# Designing a nanobody against a PadR family regulator

A tyrosine on a helix of the target, a PadR family transcriptional regulator from Bacillota, marks the site studied here. Nearby strands carry a run of lysines and arginines. The binder is a 124-residue nanobody.

Target sequence: MNTELLKGVVEIFILGLVFKKDSYGYEIAKNIKDLSNEKYAIAEGTLYPALKRLENKGCLKSYMHFNQENKRKRKYYKITEDGKKEFFSKCQEFKELGSLIKYLEEGICK

Starting nanobody: QVQLVESGGGLVQAGGSLRLSCAASGRTDALLVMGWFRQAPGKEREFVAAILLEDGDTYYADSVKGRFTISRDNAKNTVYLQMNSLKPEDTAVYYCAAAYEEDGDFPPERFRYWGQGTQVTVSS

A model of the two together, with the target as the first chain:
Amino acid sequence: MNTELLKGVVEIFILGLVFKKDSYGYEIAKNIKDLSNEKYAIAEGTLYPALKRLENKGCLKSYMHFNQENKRKRKYYKITEDGKKEFFSKCQEFKELGSLIKYLEEGICK
Amino acid sequence: QVQLVESGGGLVQAGGSLRLSCAASGRTDALLVMGWFRQAPGKEREFVAAILLEDGDTYYADSVKGRFTISRDNAKNTVYLQMNSLKPEDTAVYYCAAAYEEDGDFPPERFRYWGQGTQVTVSS
């Protein structure tokens, strides 16, 4: 997938993954890669600014978690109610765009 | 992209003090940690100090604890390293580093951005 196209949908992927469970940057990046069968490796310079934008918009909130077993401290993201609404709104907008593109394509192939 | 520029290095007598600065510019709003590493000739780069930018928590290598203080400028994405009671063993190139995530042990490979370094020389 083209890098600019991926940037346009990265917020949908983040919101969807964090909707399922609270998550952190490394895990989100890994899960995007796994979902795409390793087709999409999202760069840190795209992922972390997107996480910050979603937090600033109130769609995510973050907390620090200290794991006693491995002594790691991680910044986790939790989806908010506004974030859930934003996820579904973005999914609907993407579906509508896809339908328009398909309509145009079908008109050419006739 | 983030650029880090260190300043404040120099020559100082043992027992003296120096203050290093690191100014971060570019897309800095998602950075979570900034810190300092140092490298003496013929040695591996080693952790000195780090600060978590969101909550201000600080961490120090045992070799500098009680002598060095890391701090930050709230408005300008600048961190400082106040180095007191300097010893000849503190002589090194000091590097500023920044990362999007922290691990509690601050391994250098987790730091995405690095400055070019500033020389600190402590004479006996």
């Amino acid at each position: 997938m083209n890098t600019e196209l991926l940037k346009g949908v990265v917020e949908i992927f983040i919101l969807g993954l964090v909707f399922k469970k609270d998550s952190y940057g490394y895990e989100i990046a890994k899960n995007i890669k796994d979902l795409s069968n390793e087709k999409y490796a999202i760069a840190e310079g795209t992922l972390y600014p997107a996480l910050k934008r979603l937090e600033n918009k109130g769609c995510l909130k973050s907390y620090m978690h200290f794991n006693q077993e491995n002594k790691r401290k991680r910044k986790y993201y939790k989806i908010t109610e506004d974030g859930k609404k934003e996820f579904f709104s973005k999914c609907q907008e993407f579906k509508e765009l896809g339908s328009l593109i398909k309509y145009l394509e079908e008109g050419i192939c006739k | 992209q983030v650029q880090l520029v260190e300043s404040g290095g120099g020559l100082v007598q043992a027992g003296g003090s120096l203050r290093l600065s690191c100014a971060a510019s570019g897309r800095t709003d998602a950075l979570l940690v900034m810190g300092w590493f140092r490298q003496a000739p013929g040695k591996e780069r080693e952790f000195v100090a780090a600060i978590l930018l969101e909550d201000g928590d600080t961490y120090y290598a045992d070799s500098v604890k009680g002598r060095f203080t890391i701090s930050r400028d709230n408005a300008k994405n600048t961190v400082y390293l106040q180095m007191n009671s300097l010893k000849p063993e503190d002589t090194a190139v000091y590097y500023c580093a920044a990362a999007y995530e922290e691990d509690g042990d601050f391994p250098p490979e987790r730091f995405r951005y690095w400055g070019q370094g500033t020389q600190v020389t402590v004479s006996s």

Numbering runs sequentially along each chain and follows no antibody scheme. Every structure and outcome here is computed from models of the interface, and none is measured. Each mutant is made from the best design so far, called the baseline.

## 1. R27H, Y100V and E102F

Q: The binder's R27, in CDR1, hydrogen-bonds to the backbone of target G45. In CDR3, Y100 rests against target E44 and Y48, while E102 grazes K73 and R74. Is this mutant a predicted improvement over the baseline?

A: No, it is a large step backward, with no reliable binding arrangement. Valine may be too small to replace the Y100 ring, but any of these substitutions could contribute.

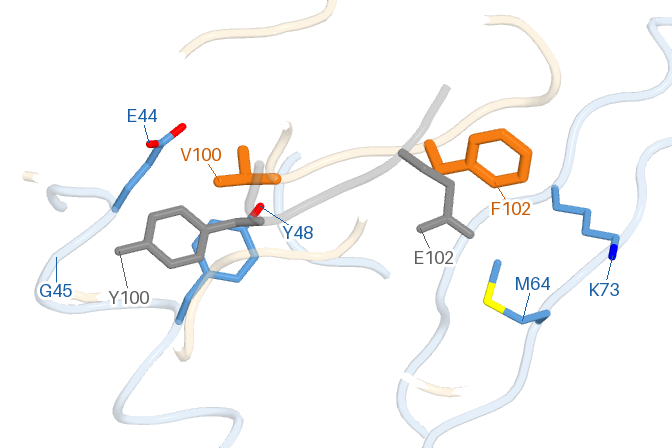
Y100V and E102F near target E44, Y48 and K73, with old side chains gray, new ones orange and target residues blue. Throughout, dashed lines are the polar contacts of just the one model drawn; the text follows the consensus of the predictions, so the two can differ.

## 2. R27Y, Y100P and E101Q

Q: Alongside R27 and Y100, this changes the binder's E101. That CDR3 glutamate nestles against target G25, Y26 and Y48, hydrogen-bonds to the G25 and Y26 backbone and to Y48, and forms a salt bridge with R74. Where does the mutant land in the predictions?

A: Far below the baseline, and its placement is uncertain. Glutamine lacks the charge for a salt bridge, and proline removes an aromatic ring while constraining the loop. Either could matter, as could R27Y.

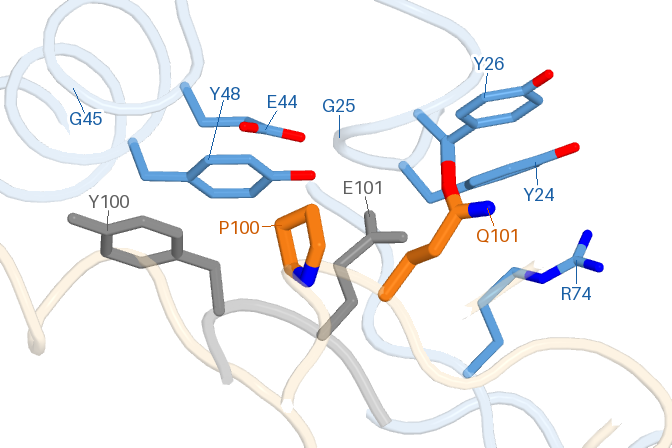
E101Q and Y100P beside target G25, Y26, Y48 and R74.

## 3. L32D and E102D

Q: The binder's L32, in CDR1, lies against target K75, and E102 only brushes K73 and R74. Does the mutant gain or lose predicted affinity?

A: Neither; it is about level with the baseline, which stays. D32 forms a salt bridge with K75, but the binder's E54 loses its own bridge to that lysine, so one pairing seems to replace another. D102 remains marginal.

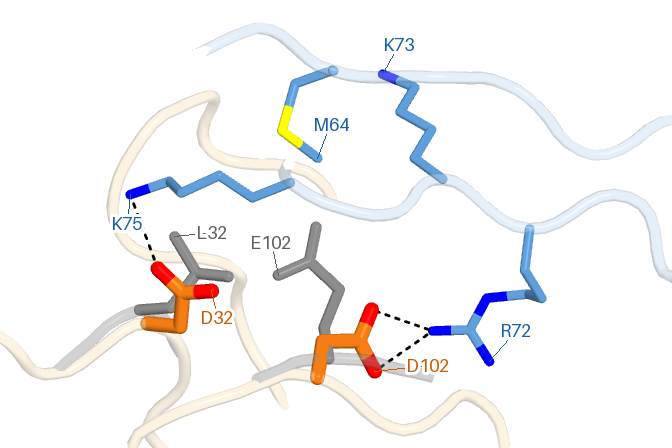
E102D and L32D near target K73 and K75.

## 4. Y59M and E101D

Q: The binder's Y59, in CDR2, has only glancing contact with target K73, while E101 links G25, Y26, Y48 and R74. Which is expected to bind more tightly, mutant or baseline?

A: The baseline, by a wide margin. The mutant has no dependable position on the target. Aspartate keeps the charge but is one carbon shorter, and may not reach all of E101's partners. Y59M could also play a part.

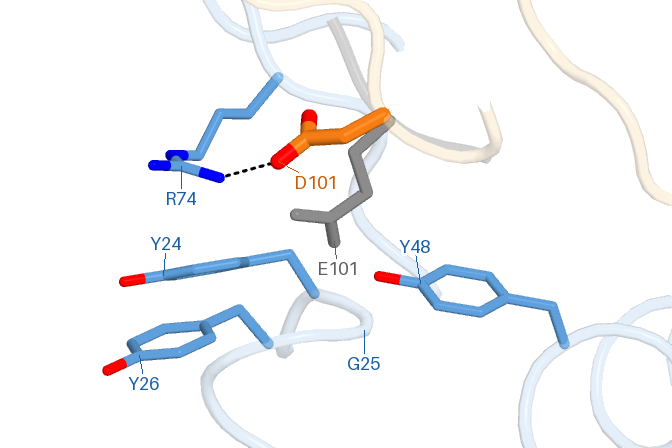
E101D beside target G25, Y26, Y48 and R74.

## 5. E54Y and E101Y

Q: The binder's E54, in CDR2, forms salt bridges with target K52 and K75, though it sits near the like-charged E55. E101 holds its hydrogen bonds and its bridge to R74. What does replacing both with tyrosine do to predicted affinity?

A: It lowers it, and the model cannot settle on a placement. Bulky, neutral rings probably make poor substitutes for acids facing lysine and arginine.

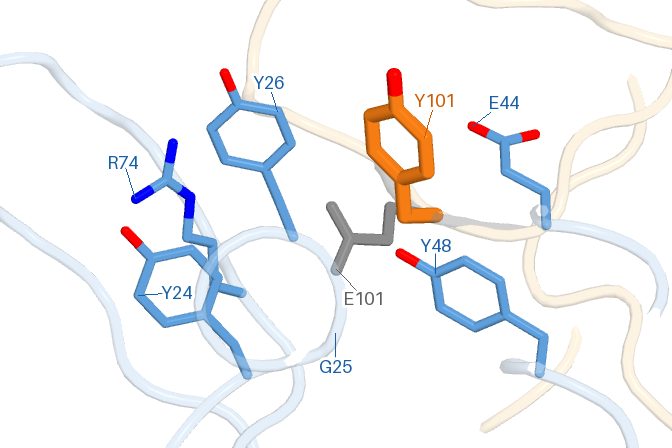
E101Y near target Y26, Y48 and R74.

## 6. Y59F and E101D

Q: The binder's Y59, at the fringe of target K73, loses only its hydroxyl, while E101 is again shortened beside Y26, Y48 and R74. Is this a predicted improvement?

A: No, it is a step backward, again without a trustworthy arrangement. E101D is common to this mutant and mutant 4, which suggests that length matters there, although it is never tested alone.

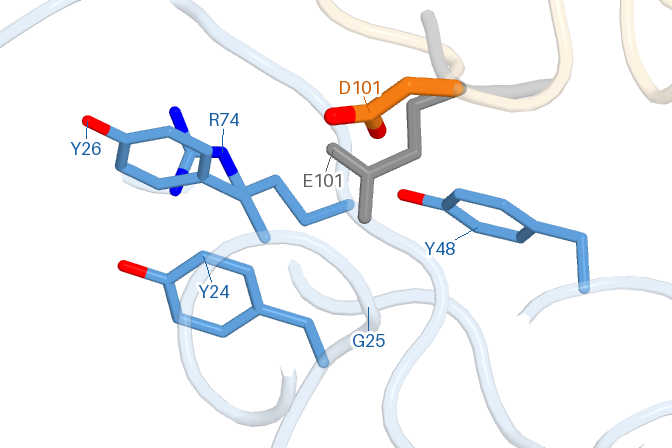
E101D with target Y24, G25, Y26, Y48 and R74.

## 7. Y100G and G104K

Q: The binder's Y100 leans on target E44 and Y48, and G104, also in CDR3, skims R72. Where does this mutant fall relative to the baseline?

A: It is predicted far below, with no clear way of docking. Glycine strips away the ring's contact surface, while lysine brings positive charge toward an arginine. Both are plausible costs.

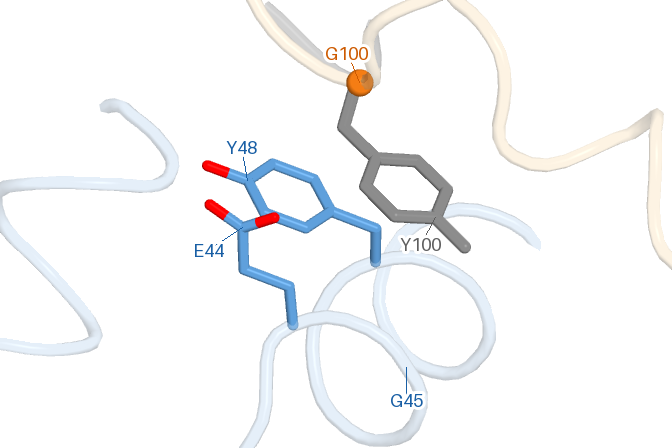
Y100G laid onto the baseline's pose, beside target E44, G45 and Y48.

## 8. R110M and R112K

Q: These binder arginines, both in CDR3, make little contact: R110 with target Y26, and R112 with E44. Is affinity expected to rise or fall?

A: It is expected to fall sharply, and the binding geometry becomes uncertain. Such faint contacts do not explain the loss. An effect on the shape of CDR3 is one possibility.

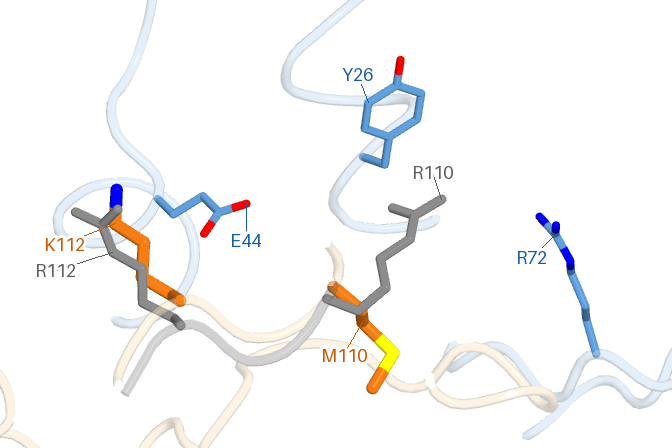
R112K and R110M near target Y26, E44 and R72.

## 9. E102W and R112A

Q: The binder's E102 lies at the edge of target K73 and R74, and R112 at the edge of E44. Does the mutant or the baseline bind more tightly in the model?

A: The mutant does, and it becomes the baseline, carrying both substitutions forward. W102 presses against K73, A112 hardly meets E44, and the binder's D105 gains a salt bridge with target R72. The broad ring may suit the lysine's hydrocarbon stem, though the substitutions' shares cannot be separated.

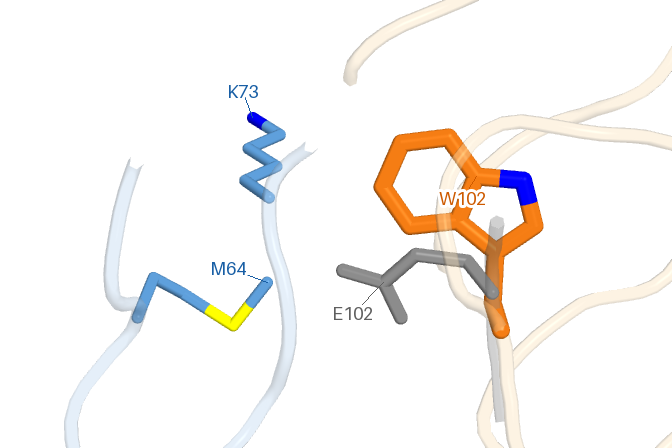
E102W beside target M64 and K73.

## 10. L32W, Y59W and D103V

Q: The binder's L32 touches target K75, and Y59 just reaches K73. D103, in CDR3, lies against R74 and forms a salt bridge with it. How does predicted affinity respond?

A: It drops. W32 contacts M64 as well as K75, but W59 finds no steady partner and V103 only grazes R72, K73 and R74. The binder's E101 also slips off G25. The added hydrophobic contact apparently fails to offset these losses.

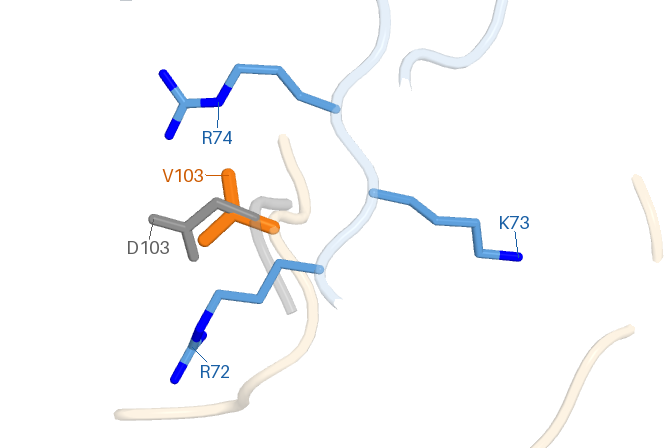
D103V beside target R72, K73 and R74.

## 11. W102D and D103G

Q: The binder's W102 rests on target K73, and D103 pairs with R74. Does the mutant improve on the baseline in the predictions?

A: No, it is a step backward. D102 scarcely touches M64 and K73, and G103 only skims R72. The binder's E101 loses close contact with G25 and Y26, and its R110 nears the like-charged target R72. Here the loop seems to give up contacts without finding replacements.

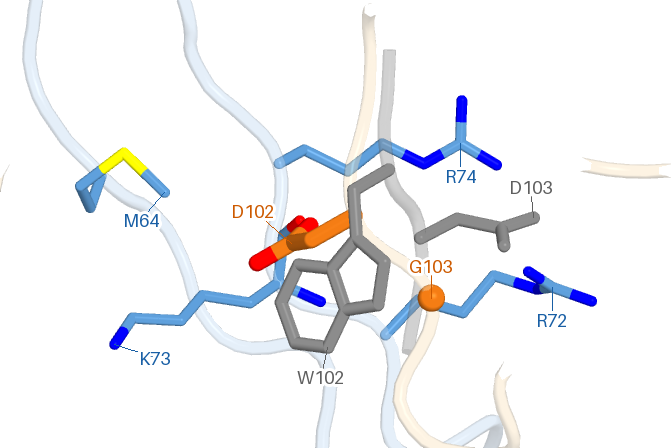
D103G and W102D near target M64, R72, K73 and R74.

## 12. E54Y and D57Y

Q: In the binder's CDR2, E54 bridges target K52 and K75, and D57 bridges K73. Where is the mutant predicted to land?

A: Below the baseline. Y54 settles against M64, Y57 makes only faint contact with K73, and the binder's A30 loses touch with target P49. As in mutant 5, trading acids for tyrosines appears to suit this positive surface poorly.

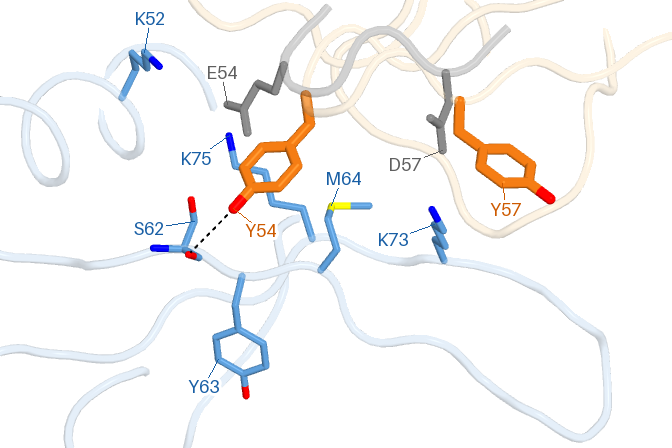
E54Y and D57Y near target K52, M64, K73 and K75.

## 13. L52F, Y100E and R110H

Q: The binder's L52, in CDR2, brushes target K73. In the current baseline, Y100 covers E44, G45 and Y48, while R110 lies against Y26 and hydrogen-bonds to it. Does the mutant gain or lose computed affinity?

A: It loses a great deal and cannot be placed reliably. Glutamate at 100 removes the ring and could repel target E44. Every mutant lacking Y100 fares much worse, though each also carries other substitutions.

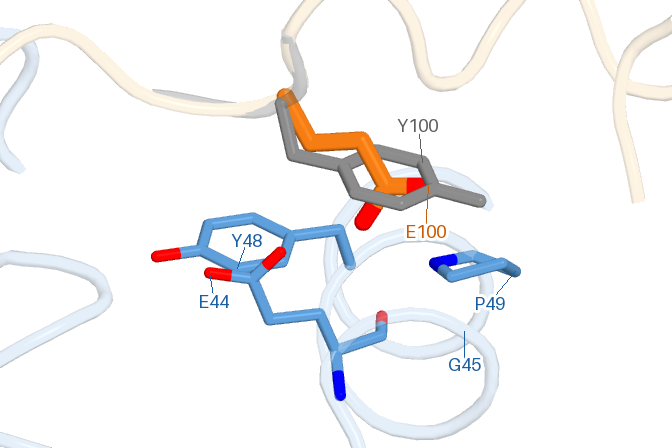
Y100E laid onto the baseline's pose, beside target E44, G45, Y48 and P49.

## 14. D29Y and A112M

Q: The binder's D29, in CDR1, now only grazes target K52, and A112 does the same with E44. Which is predicted to bind more tightly, mutant or baseline?

A: The baseline. Yet Y29 lies against K52 and hydrogen-bonds to N56, M112 reaches E44, and the binder's R27 no longer sits near the like-charged target R53. These contacts look favorable and leave the loss unexplained.

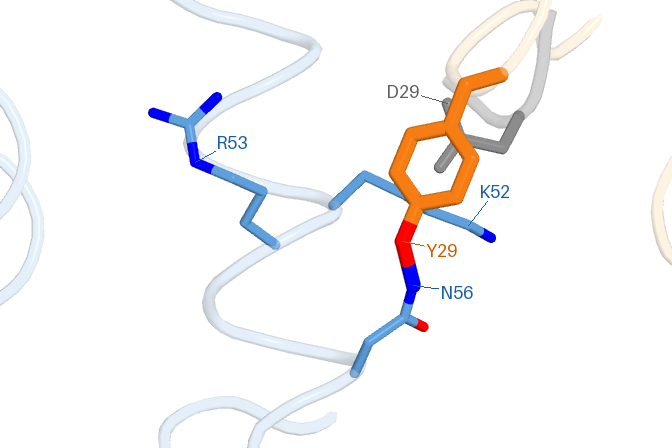
D29Y beside target K52, R53 and N56.

## 15. L52N, W102D and D103G

Q: The binder's L52 is marginal to target K73, W102 leans on that lysine, and D103 pairs with R74. What do these substitutions do to predicted affinity?

A: They raise it greatly, and all three pass into the new baseline. D102 lies against K73 and forms a salt bridge with it, G103 makes a backbone-to-backbone hydrogen bond with K73, and the binder's Y59 gains a hydrogen bond to it too. E101 loses some close contact with G25 and Y26.

Mutant 11 differs only in lacking L52N, so that substitution makes the difference in this setting. N52 itself hardly touches K73 and may act indirectly, letting the loops settle around the lysine.

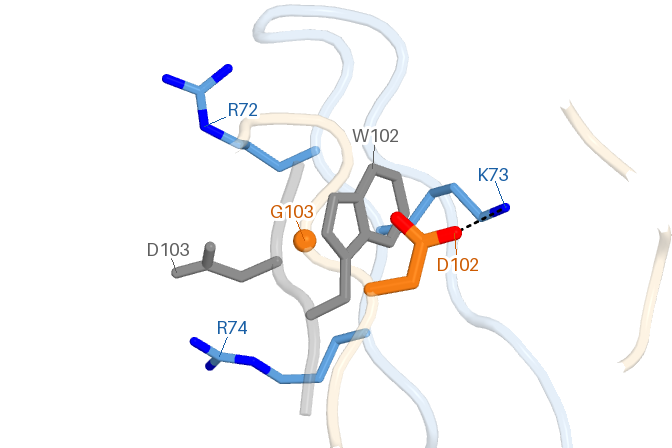
D103G and W102D beside target R72, K73 and R74.

## 16. A30V, D102S and G104R

Q: The binder's A30, in CDR1, fits against target Y48 and P49. D102 bridges K73, and G104 skims K71 and K73. Is the mutant a predicted improvement?

A: No, it is a large step backward, with no convincing placement. Valine may crowd the helix, serine gives up the salt bridge, and arginine adds positive charge beside lysines. Their separate effects are unknown.

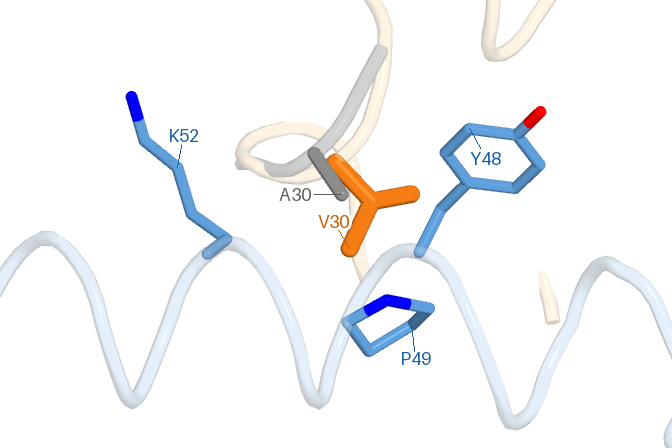
A30V laid onto the baseline's pose, beside target Y48, P49 and K52.

## What the target wants from a binder

Mutant 15 is the best design overall, differing from the start by L52N, E102D, D103G and R112A. It is predicted to bind far better than the start, with moderate confidence in the modelled interface.

Final nanobody: QVQLVESGGGLVQAGGSLRLSCAASGRTDALLVMGWFRQAPGKEREFVAAINLEDGDTYYADSVKGRFTISRDNAKNTVYLQMNSLKPEDTAVYYCAAAYEDGGDFPPERFAYWGQGTQVTVSS

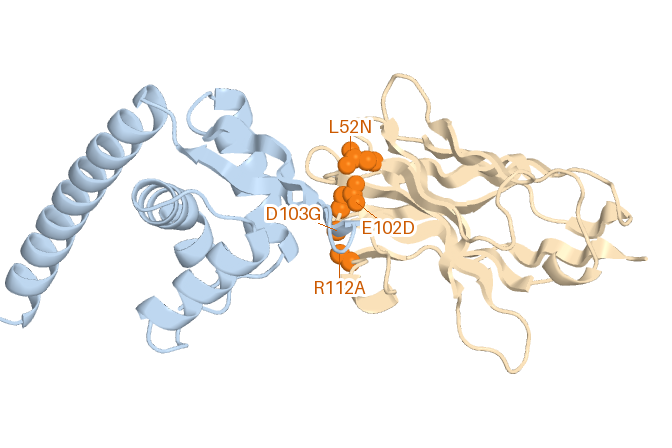
The whole final complex, with the target pale blue, the binder pale orange and side chains that differ from the start as orange spheres.

At the target's helices, the predictions favor an aromatic Y100 against E44, G45 and Y48, and a full-length glutamate at 101 hydrogen-bonding to Y48 and the Y26 backbone. A small A30 fits against Y48 and P49.

Toward the target's lysines and arginines, they favor acids: binder E54 for K52 and K75, D55, D57 and D102 for K73, and D105 for R72. Target K73 is the hub, also hydrogen-bonding with binder Y59 and the G103 backbone. The D102 and G103 pair is favored when asparagine occupies binder position 52, but not when leucine does.

The predictions disfavor mutants that replace Y100, E101 or R110, swap CDR2 acids for tyrosines, or put a positive side chain at 104. Because these substitutions all come in combinations, each warning is an inference.